Student: The target is an RcnB family protein from Sphingobacterium, possibly just one domain of it.

Target sequence: MRKIIYFALAIGGLALITPKESSAQHRGNDREWKHEKEHRKYEEKRDKEERKYWEKRDKEDRKYHKKVAKYYRKEYRHGPPAWARAHRYDNRHHVYFRDYKTFYDPYRNGYVYMRNGRWSFSANVPSFMLNVNLGAANIRVVKDVPISRHPEDFYNDYRWD

Starting minibinder: NIIELIRETLLSIAYELVRMGEELQERLDENGEENEEENDEIEEMIDEISYIIEQILFIRSQL

This is the structural model for those sequences.
Amino acid sequence: MRKIIYFALAIGGLALITPKESSAQHRGNDREWKHEKEHRKYEEKRDKEERKYWEKRDKEDRKYHKKVAKYYRKEYRHGPPAWARAHRYDNRHHVYFRDYKTFYDPYRNGYVYMRNGRWSFSANVPSFMLNVNLGAANIRVVKDVPISRHPEDFYNDYRWD
Amino acid sequence: NIIELIRETLLSIAYELVRMGEELQERLDENGEENEEENDEIEEMIDEISYIIEQILFIRSQL
């Protein structure tokens, strides 16, 4: 939901002009000098609030671009896992390693495996698979589970052998 | 034989990298949203470590 931000609507100082007529008073009139001082103070406050507004928007914009850049950097820099080439795997589906009861989830960029009766996630190859040639491992490309869903949530719905 | 020693060494390095990634993940889990800049740096390091692990394991598989 887009929030409407009302910038600089809190304009102060204008109603505080107490002098009667000041438009022709430039020659050392204390009342005219006081009006200029108050006007300058109002302009300084307004400028400060405008600066704060733009600083906030700039920060939010940088935050957004940082997230987008981070996403593309990960995808560009790493691509599919190193073992994917041997399987001609395109990094667009979940993978199940049949001998290890372990999923690879490209959406989370990591591995999902059973530990103590629960599914656990690791960004790294699980320790128990480090001595495994994953390029030669027996895999199933999981085409029936949407890529944005967690494959372990569907584990009991399919035969994985 | 020298090739098997190399394979064992690469595996040992992979295990150490996994440990390093786990320590970084623990720090990430302990941090709150107020640590956004630090968390971004930690996530980047974890991502690089994971990539290096995979490269090491691939090289090992070719020996």

Tutor: All structures and effects on binding here are computed from a predicted interface, not measured.

Student: The first mutant is R60F. The binder's R60, in helix 2, hydrogen-bonds to the target's N131. Is this predicted to be a stronger binder?

Tutor: No, weaker, and the model cannot place it with confidence. Phenylalanine has no side-chain hydrogen-bond donor, so losing the link to N131 is a likely cause. The starting sequence remains the working design.

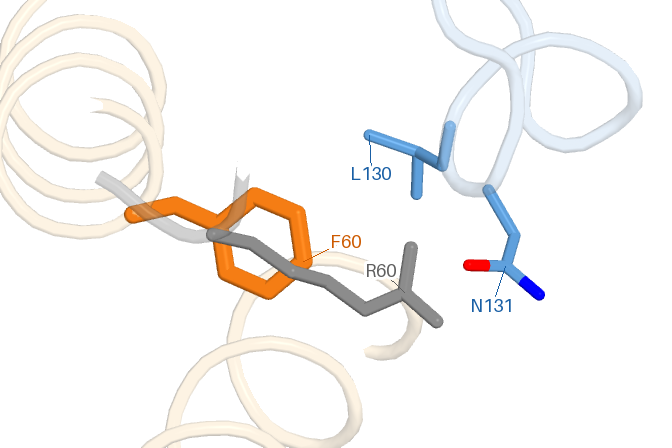
R60F beside target L130 and N131, with the old side chain gray, the new one orange and target residues blue. Each close-up shows one of several predicted models, with close polar atoms joined by dashes; only those that persist from model to model count as bonds in the text.

Student: The binder's I46, in helix 2, only grazes target A123 and N124. How does I46V change predicted affinity?

Tutor: It probably leaves it unchanged. Valine grazes the same residues, so the missing carbon seems to contribute little. I46 stays.

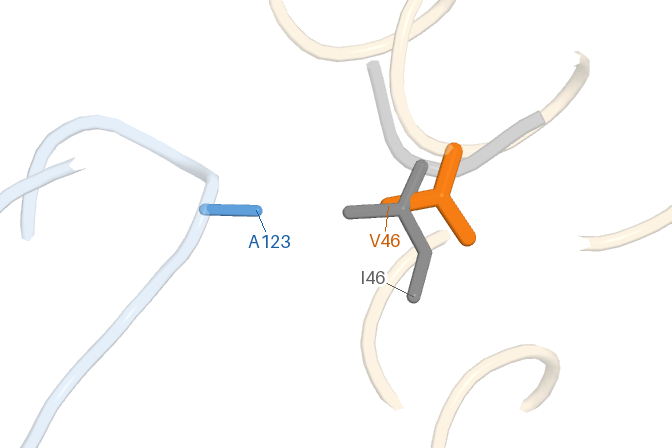
I46V near target A123.

Student: The binder's A14, in helix 1, rests against target L130, and its Y51, in helix 2, against target H78. Is A14L with Y51Q worth pursuing?

Tutor: Not for binding, which is predicted to stay about the same. L14 still meets L130, and Q51 lies against target R77 and H78. Meanwhile the binder's D47 and S50 lose hydrogen bonds to target N109 and A123, and its E48 loses a salt bridge to R77. Gains and losses may cancel. Neither swap is kept.

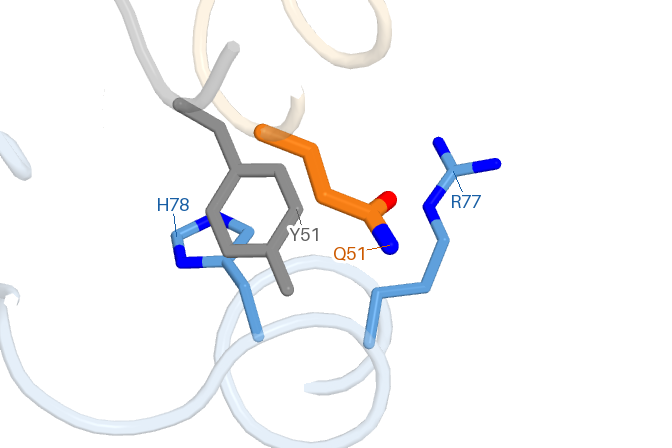
Y51Q with target R77 and H78.

Student: In binder helix 2, S50 hydrogen-bonds to the backbone of target A123, while E54 sits against target P81 and hydrogen-bonds to Y111. Is S50A with E54D bad news for binding?

Tutor: No, the prediction is good news, and this becomes the working design. A50 nestles against A123 and N124. D54 contacts target P81 and A82 and hydrogen-bonds to the A82 backbone, although the binder's D47 gives up hydrogen bonds to target H78 and N109. Compact side chains may let the helix settle more snugly, but neither swap can be credited alone.

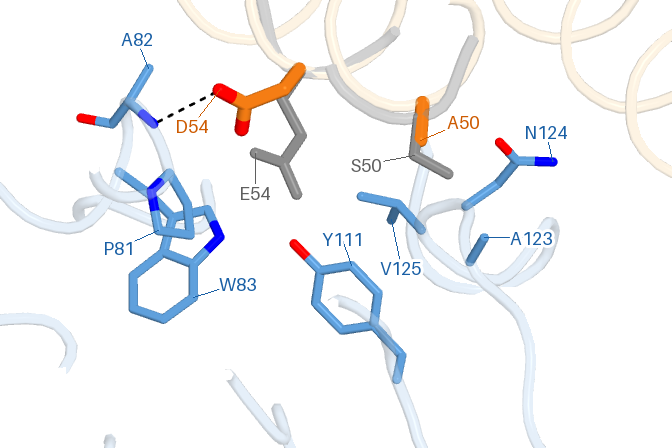
E54D and S50A among target P81, A82, Y111, A123 and N124.

Student: The binder's loop residue E33 forms a salt bridge with target K59. What happens to binding with E33D?

Tutor: Predicted binding stays level. The shorter aspartate makes no lasting contact, while the binder's E44 gains a salt bridge to target R77. The loop's bridge may be dispensable, or the new one may compensate. E33 stays.

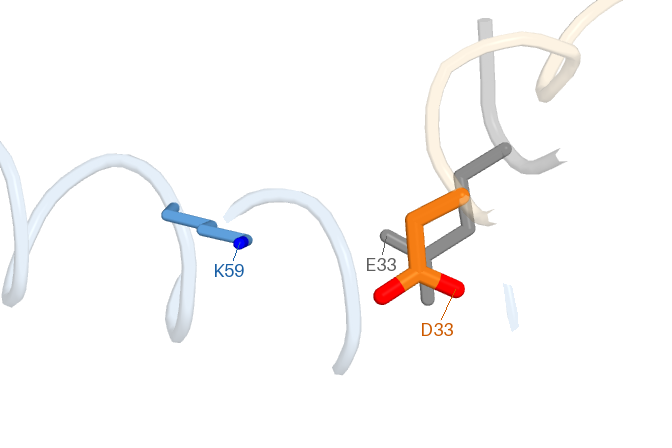
E33D near target K59.

Student: The binder's D54 lies against target P81 and A82 and bonds to the A82 backbone. Is D54F expected to bind more strongly than the working design?

Tutor: No, far more weakly, with no reliable placement on the target. The ring cannot accept the backbone hydrogen bond and is probably too bulky here. D54 stays.

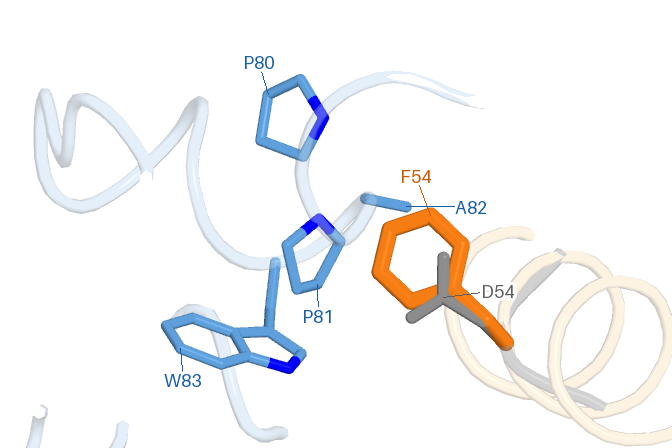
D54F overlaid on the working design's pose, beside target P80, P81, A82 and W83.

Student: The binder's A14 touches target L130, and its A50 touches target A123 and N124. How does A14N with A50L change affinity?

Tutor: The prediction lowers it sharply and gives no trustworthy complex, so both are dropped. Asparagine puts a polar group against a greasy leucine, and L50 may crowd the target's loop. Either could be responsible.

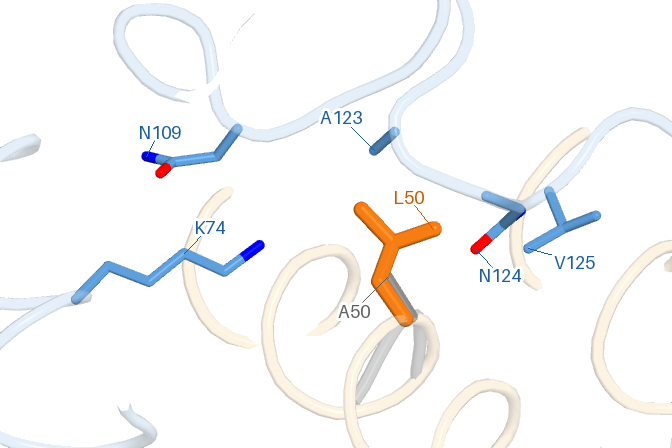
A50L overlaid on the working design's pose, near target A123, N124 and V125.

Student: The binder's V18, in helix 1, also leans on target L130. Is V18P worth pursuing?

Tutor: No, it is predicted to bind much worse, and its position on the target becomes uncertain. Proline lacks the backbone NH that a helix needs, so it probably distorts the stretch facing L130. V18 stays.

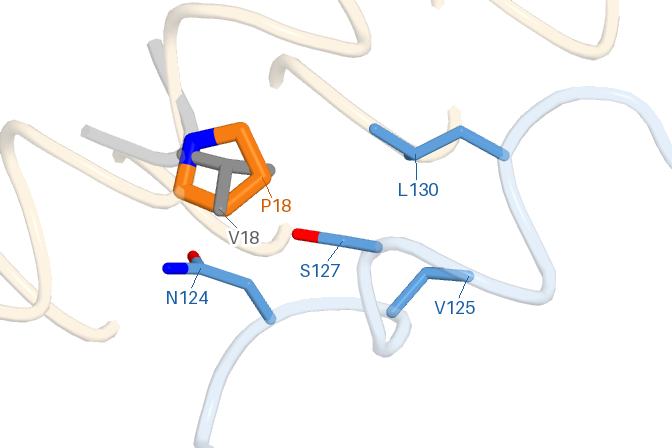
V18P overlaid on the working design's pose, near target V125, S127 and L130.

Student: In binder helix 2, E43 now just brushes target K66 and K70, while E48 has a salt bridge to target R77 and a hydrogen bond to H78. Is E43Q with E48Q bad news?

Tutor: Yes, very bad news for predicted binding, with no convincing pose. Glutamine keeps the size but removes the charge, which probably weakens attraction to this lysine- and arginine-rich surface. E48 has more contact to lose, but the swaps come together. Both glutamates stay.

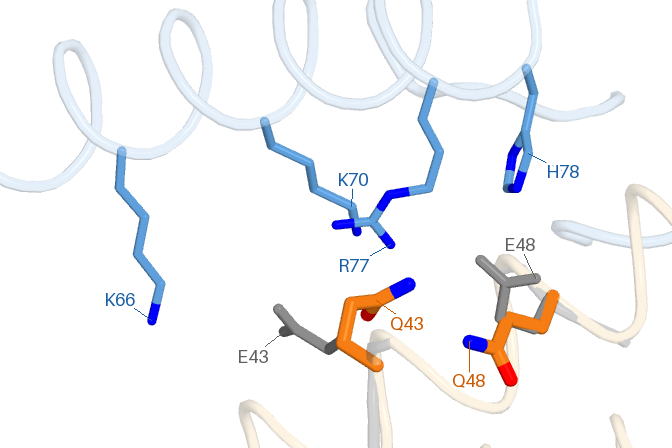
E48Q and E43Q overlaid on the working design's pose, with target K66, K70, R77 and H78.

Student: What happens with E43Y and A50M, given the binder's E43 at the fringe of target K66 and K70 and its A50 against target A123 and N124?

Tutor: Predicted binding deteriorates badly, and the model finds no dependable arrangement. As in earlier mutants, position 43 loses its charge and position 50 grows. Weaker attraction, crowding or both could explain it. Neither swap is kept.

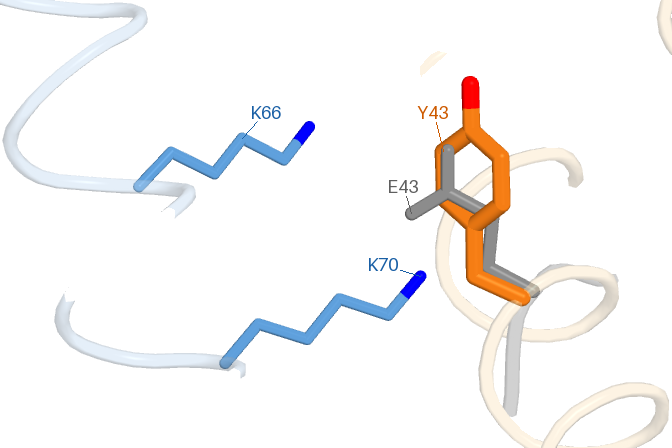
E43Y overlaid on the working design's pose, near target K66 and K70.

Student: The binder's G21, in helix 1, has no lasting contact with the target. Is G21N predicted to be a stronger binder?

Tutor: Yes, much stronger. N21 hydrogen-bonds to target N124, which the binder's A50 and I53 also touch. Its amide can both donate and accept hydrogen bonds, and it probably gives helix 1 an extra anchor on that loop. G21N joins the working design.

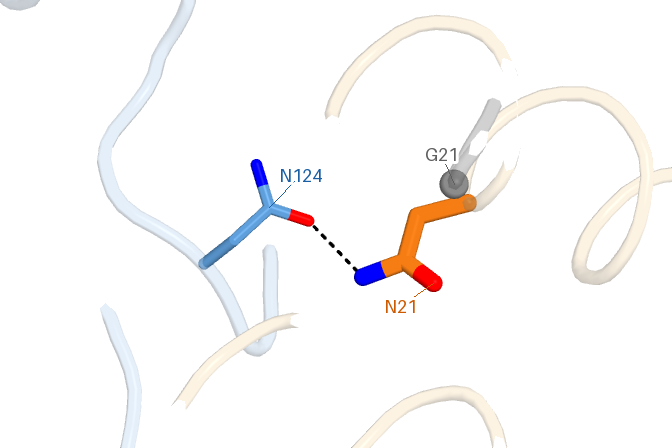
G21N with target N124.

Student: The binder's D54 holds on to target P81 and A82, and its S61, further along helix 2, skims target N133. How does D54L with S61L change predicted affinity?

Tutor: It lowers it, so both are dropped. L54 lies against target P81 and V125 but has no bond to the A82 backbone, and L61 settles against N133. The binder's E33 gains a salt bridge to target K59, while its A14 and L57 lose contact with target L130 and V125, respectively. The new contacts apparently fail to repay those losses.

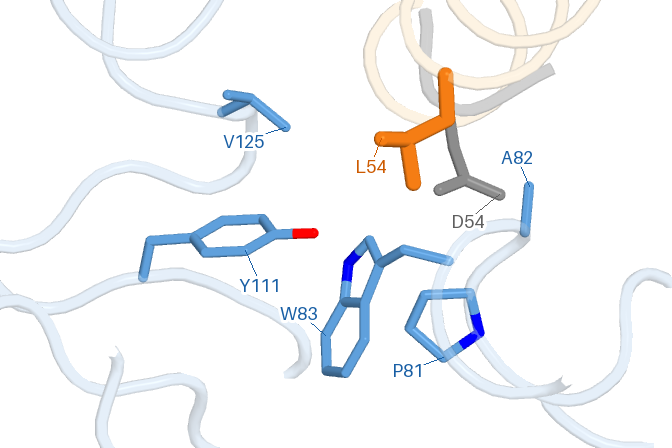
D54L among target P81, A82, W83, Y111 and V125.

Student: The binder's N21 bonds to target N124, and its Y51 rests on target H78. Is N21H with Y51A worth pursuing?

Tutor: No, predicted binding is far worse, and no pose is credible. Histidine may not reproduce the amide's geometry, and alanine may be too short to reach H78. The earlier mutant with glutamine at 51 holds level, so the ring itself may be optional. N21 and Y51 stay.

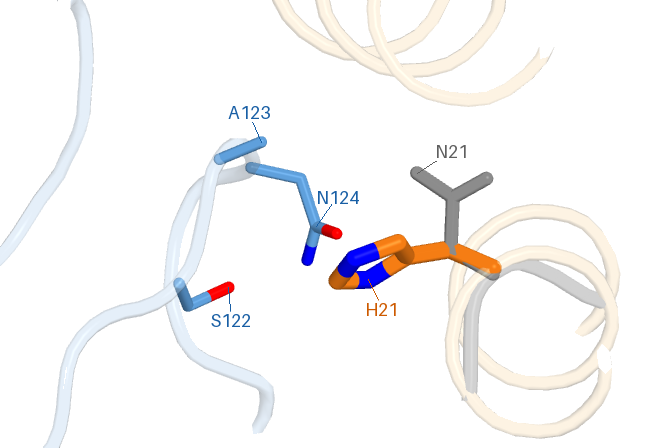
N21H overlaid on the working design's pose, beside target S122, A123 and N124.

Student: Is N21T with D54Y bad news? It replaces the binder residues that hydrogen-bond to target N124 and the A82 backbone.

Tutor: Yes, the predicted loss is large, and the placement is unreliable. Threonine may fall short of N124, while tyrosine brings bulk like the earlier phenylalanine. Their shares cannot be separated, and neither is kept.

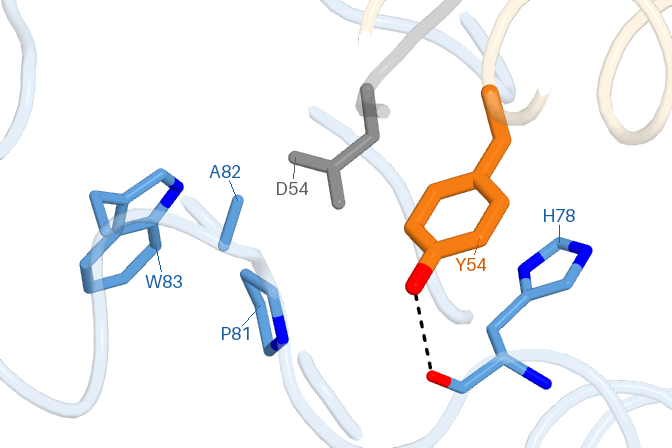
D54Y near target H78, P81, A82 and W83.

Student: The binder's N21 and R60 hydrogen-bond to target N124 and N131, respectively. What happens with N21L and R60K?

Tutor: Binding is predicted to deteriorate steeply, with no well-defined complex. Leucine's side chain cannot hydrogen-bond, and lysine keeps the charge but lacks arginine's reach and broad bonding group. Both links may be lost. The working design is unchanged.

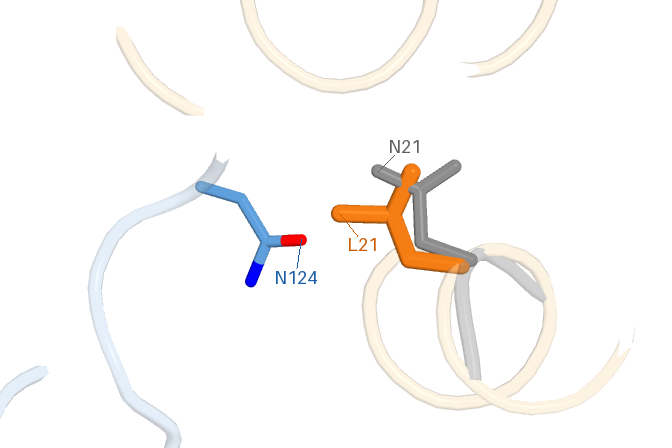
N21L overlaid on the working design's pose, beside target N124.

Student: In binder helix 2, E36 forms a salt bridge with target K66, and D47 now only grazes target A123. Is E36Q with D47E predicted to bind more strongly?

Tutor: No, about equally. Q36 has no persistent contact, E47 just brushes target K74, and the binder's D40 also loses its salt bridge to K66. Those bridges therefore seem less important than some of the other contacts. Neither swap is kept.

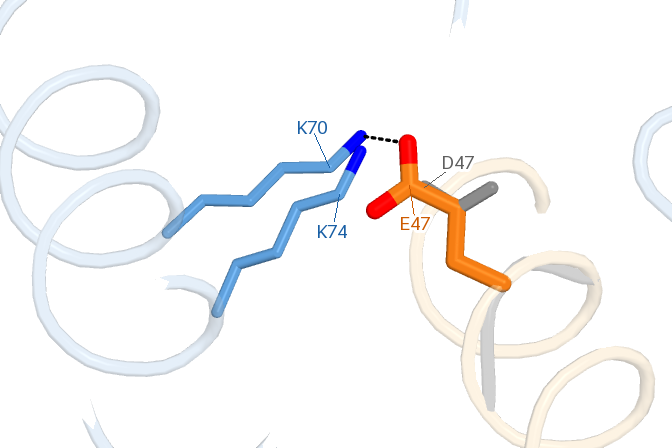
D47E near target K70 and K74, with the old binder overlaid on the new pose.

Student: The binder's L28, in helix 1, lightly touches target K63, and its D54 sits at target P81 and A82. How does L28D with D54M change affinity?

Tutor: It is predicted to fall a long way, and the model cannot settle on a pose. Methionine forfeits the backbone hydrogen bond, and aspartate at 28 may unsettle the helix despite the nearby lysine. Both are dropped, with the blame unresolved.

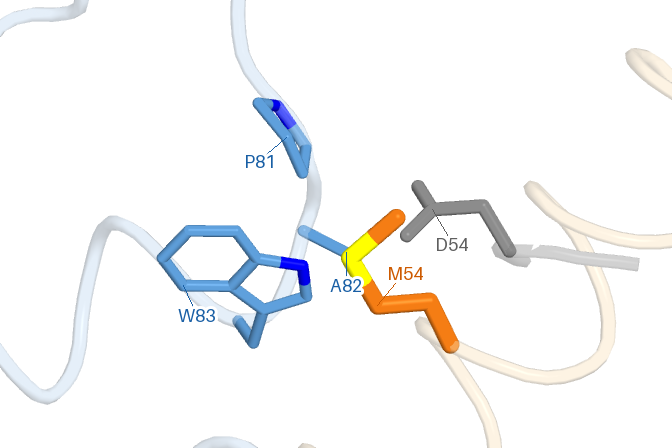
D54M overlaid on the working design's pose, beside target P81, A82 and W83.

Student: Which design comes out best overall?

Tutor: The one carrying G21N, S50A and E54D. It is predicted to bind far better than the start, with a confidently modelled interface.

Final sequence: NIIELIRETLLSIAYELVRMNEELQERLDENGEENEEENDEIEEMIDEIAYIIDQILFIRSQL

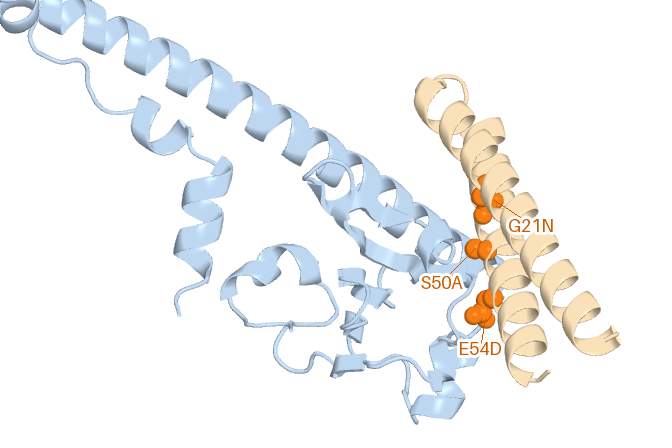
The whole final complex, with the target pale blue, the binder pale orange and side chains that differ from the start as orange spheres.

Student: What does this target want from a binder?

Tutor: The predictions favor a largely nonpolar face around target L130, made by the binder's L11, A14, Y15, V18 and L57, with hydrogen bonds around it. The clearest gain is asparagine at binder position 21, reaching target N124. Aspartate at 54 suits the target's A82 backbone, and arginine at 60 suits its N131. A small residue at binder position 50 appears to fit best against target A123 and N124, with I53 alongside, while the binder's Y51 and F58 cover target H78 and A82.

They also favor keeping the binder's E43 and E48 acidic as a pair near the target's basic surface, whereas the tested swaps at 33, 36, 46 and 47 make little difference. They disfavor proline at 18 and phenylalanine at 54 or 60. Other large or nonpolar residues at 54, bulk at 50 and replacements for N21 also look worth avoiding, though that evidence comes only from paired swaps.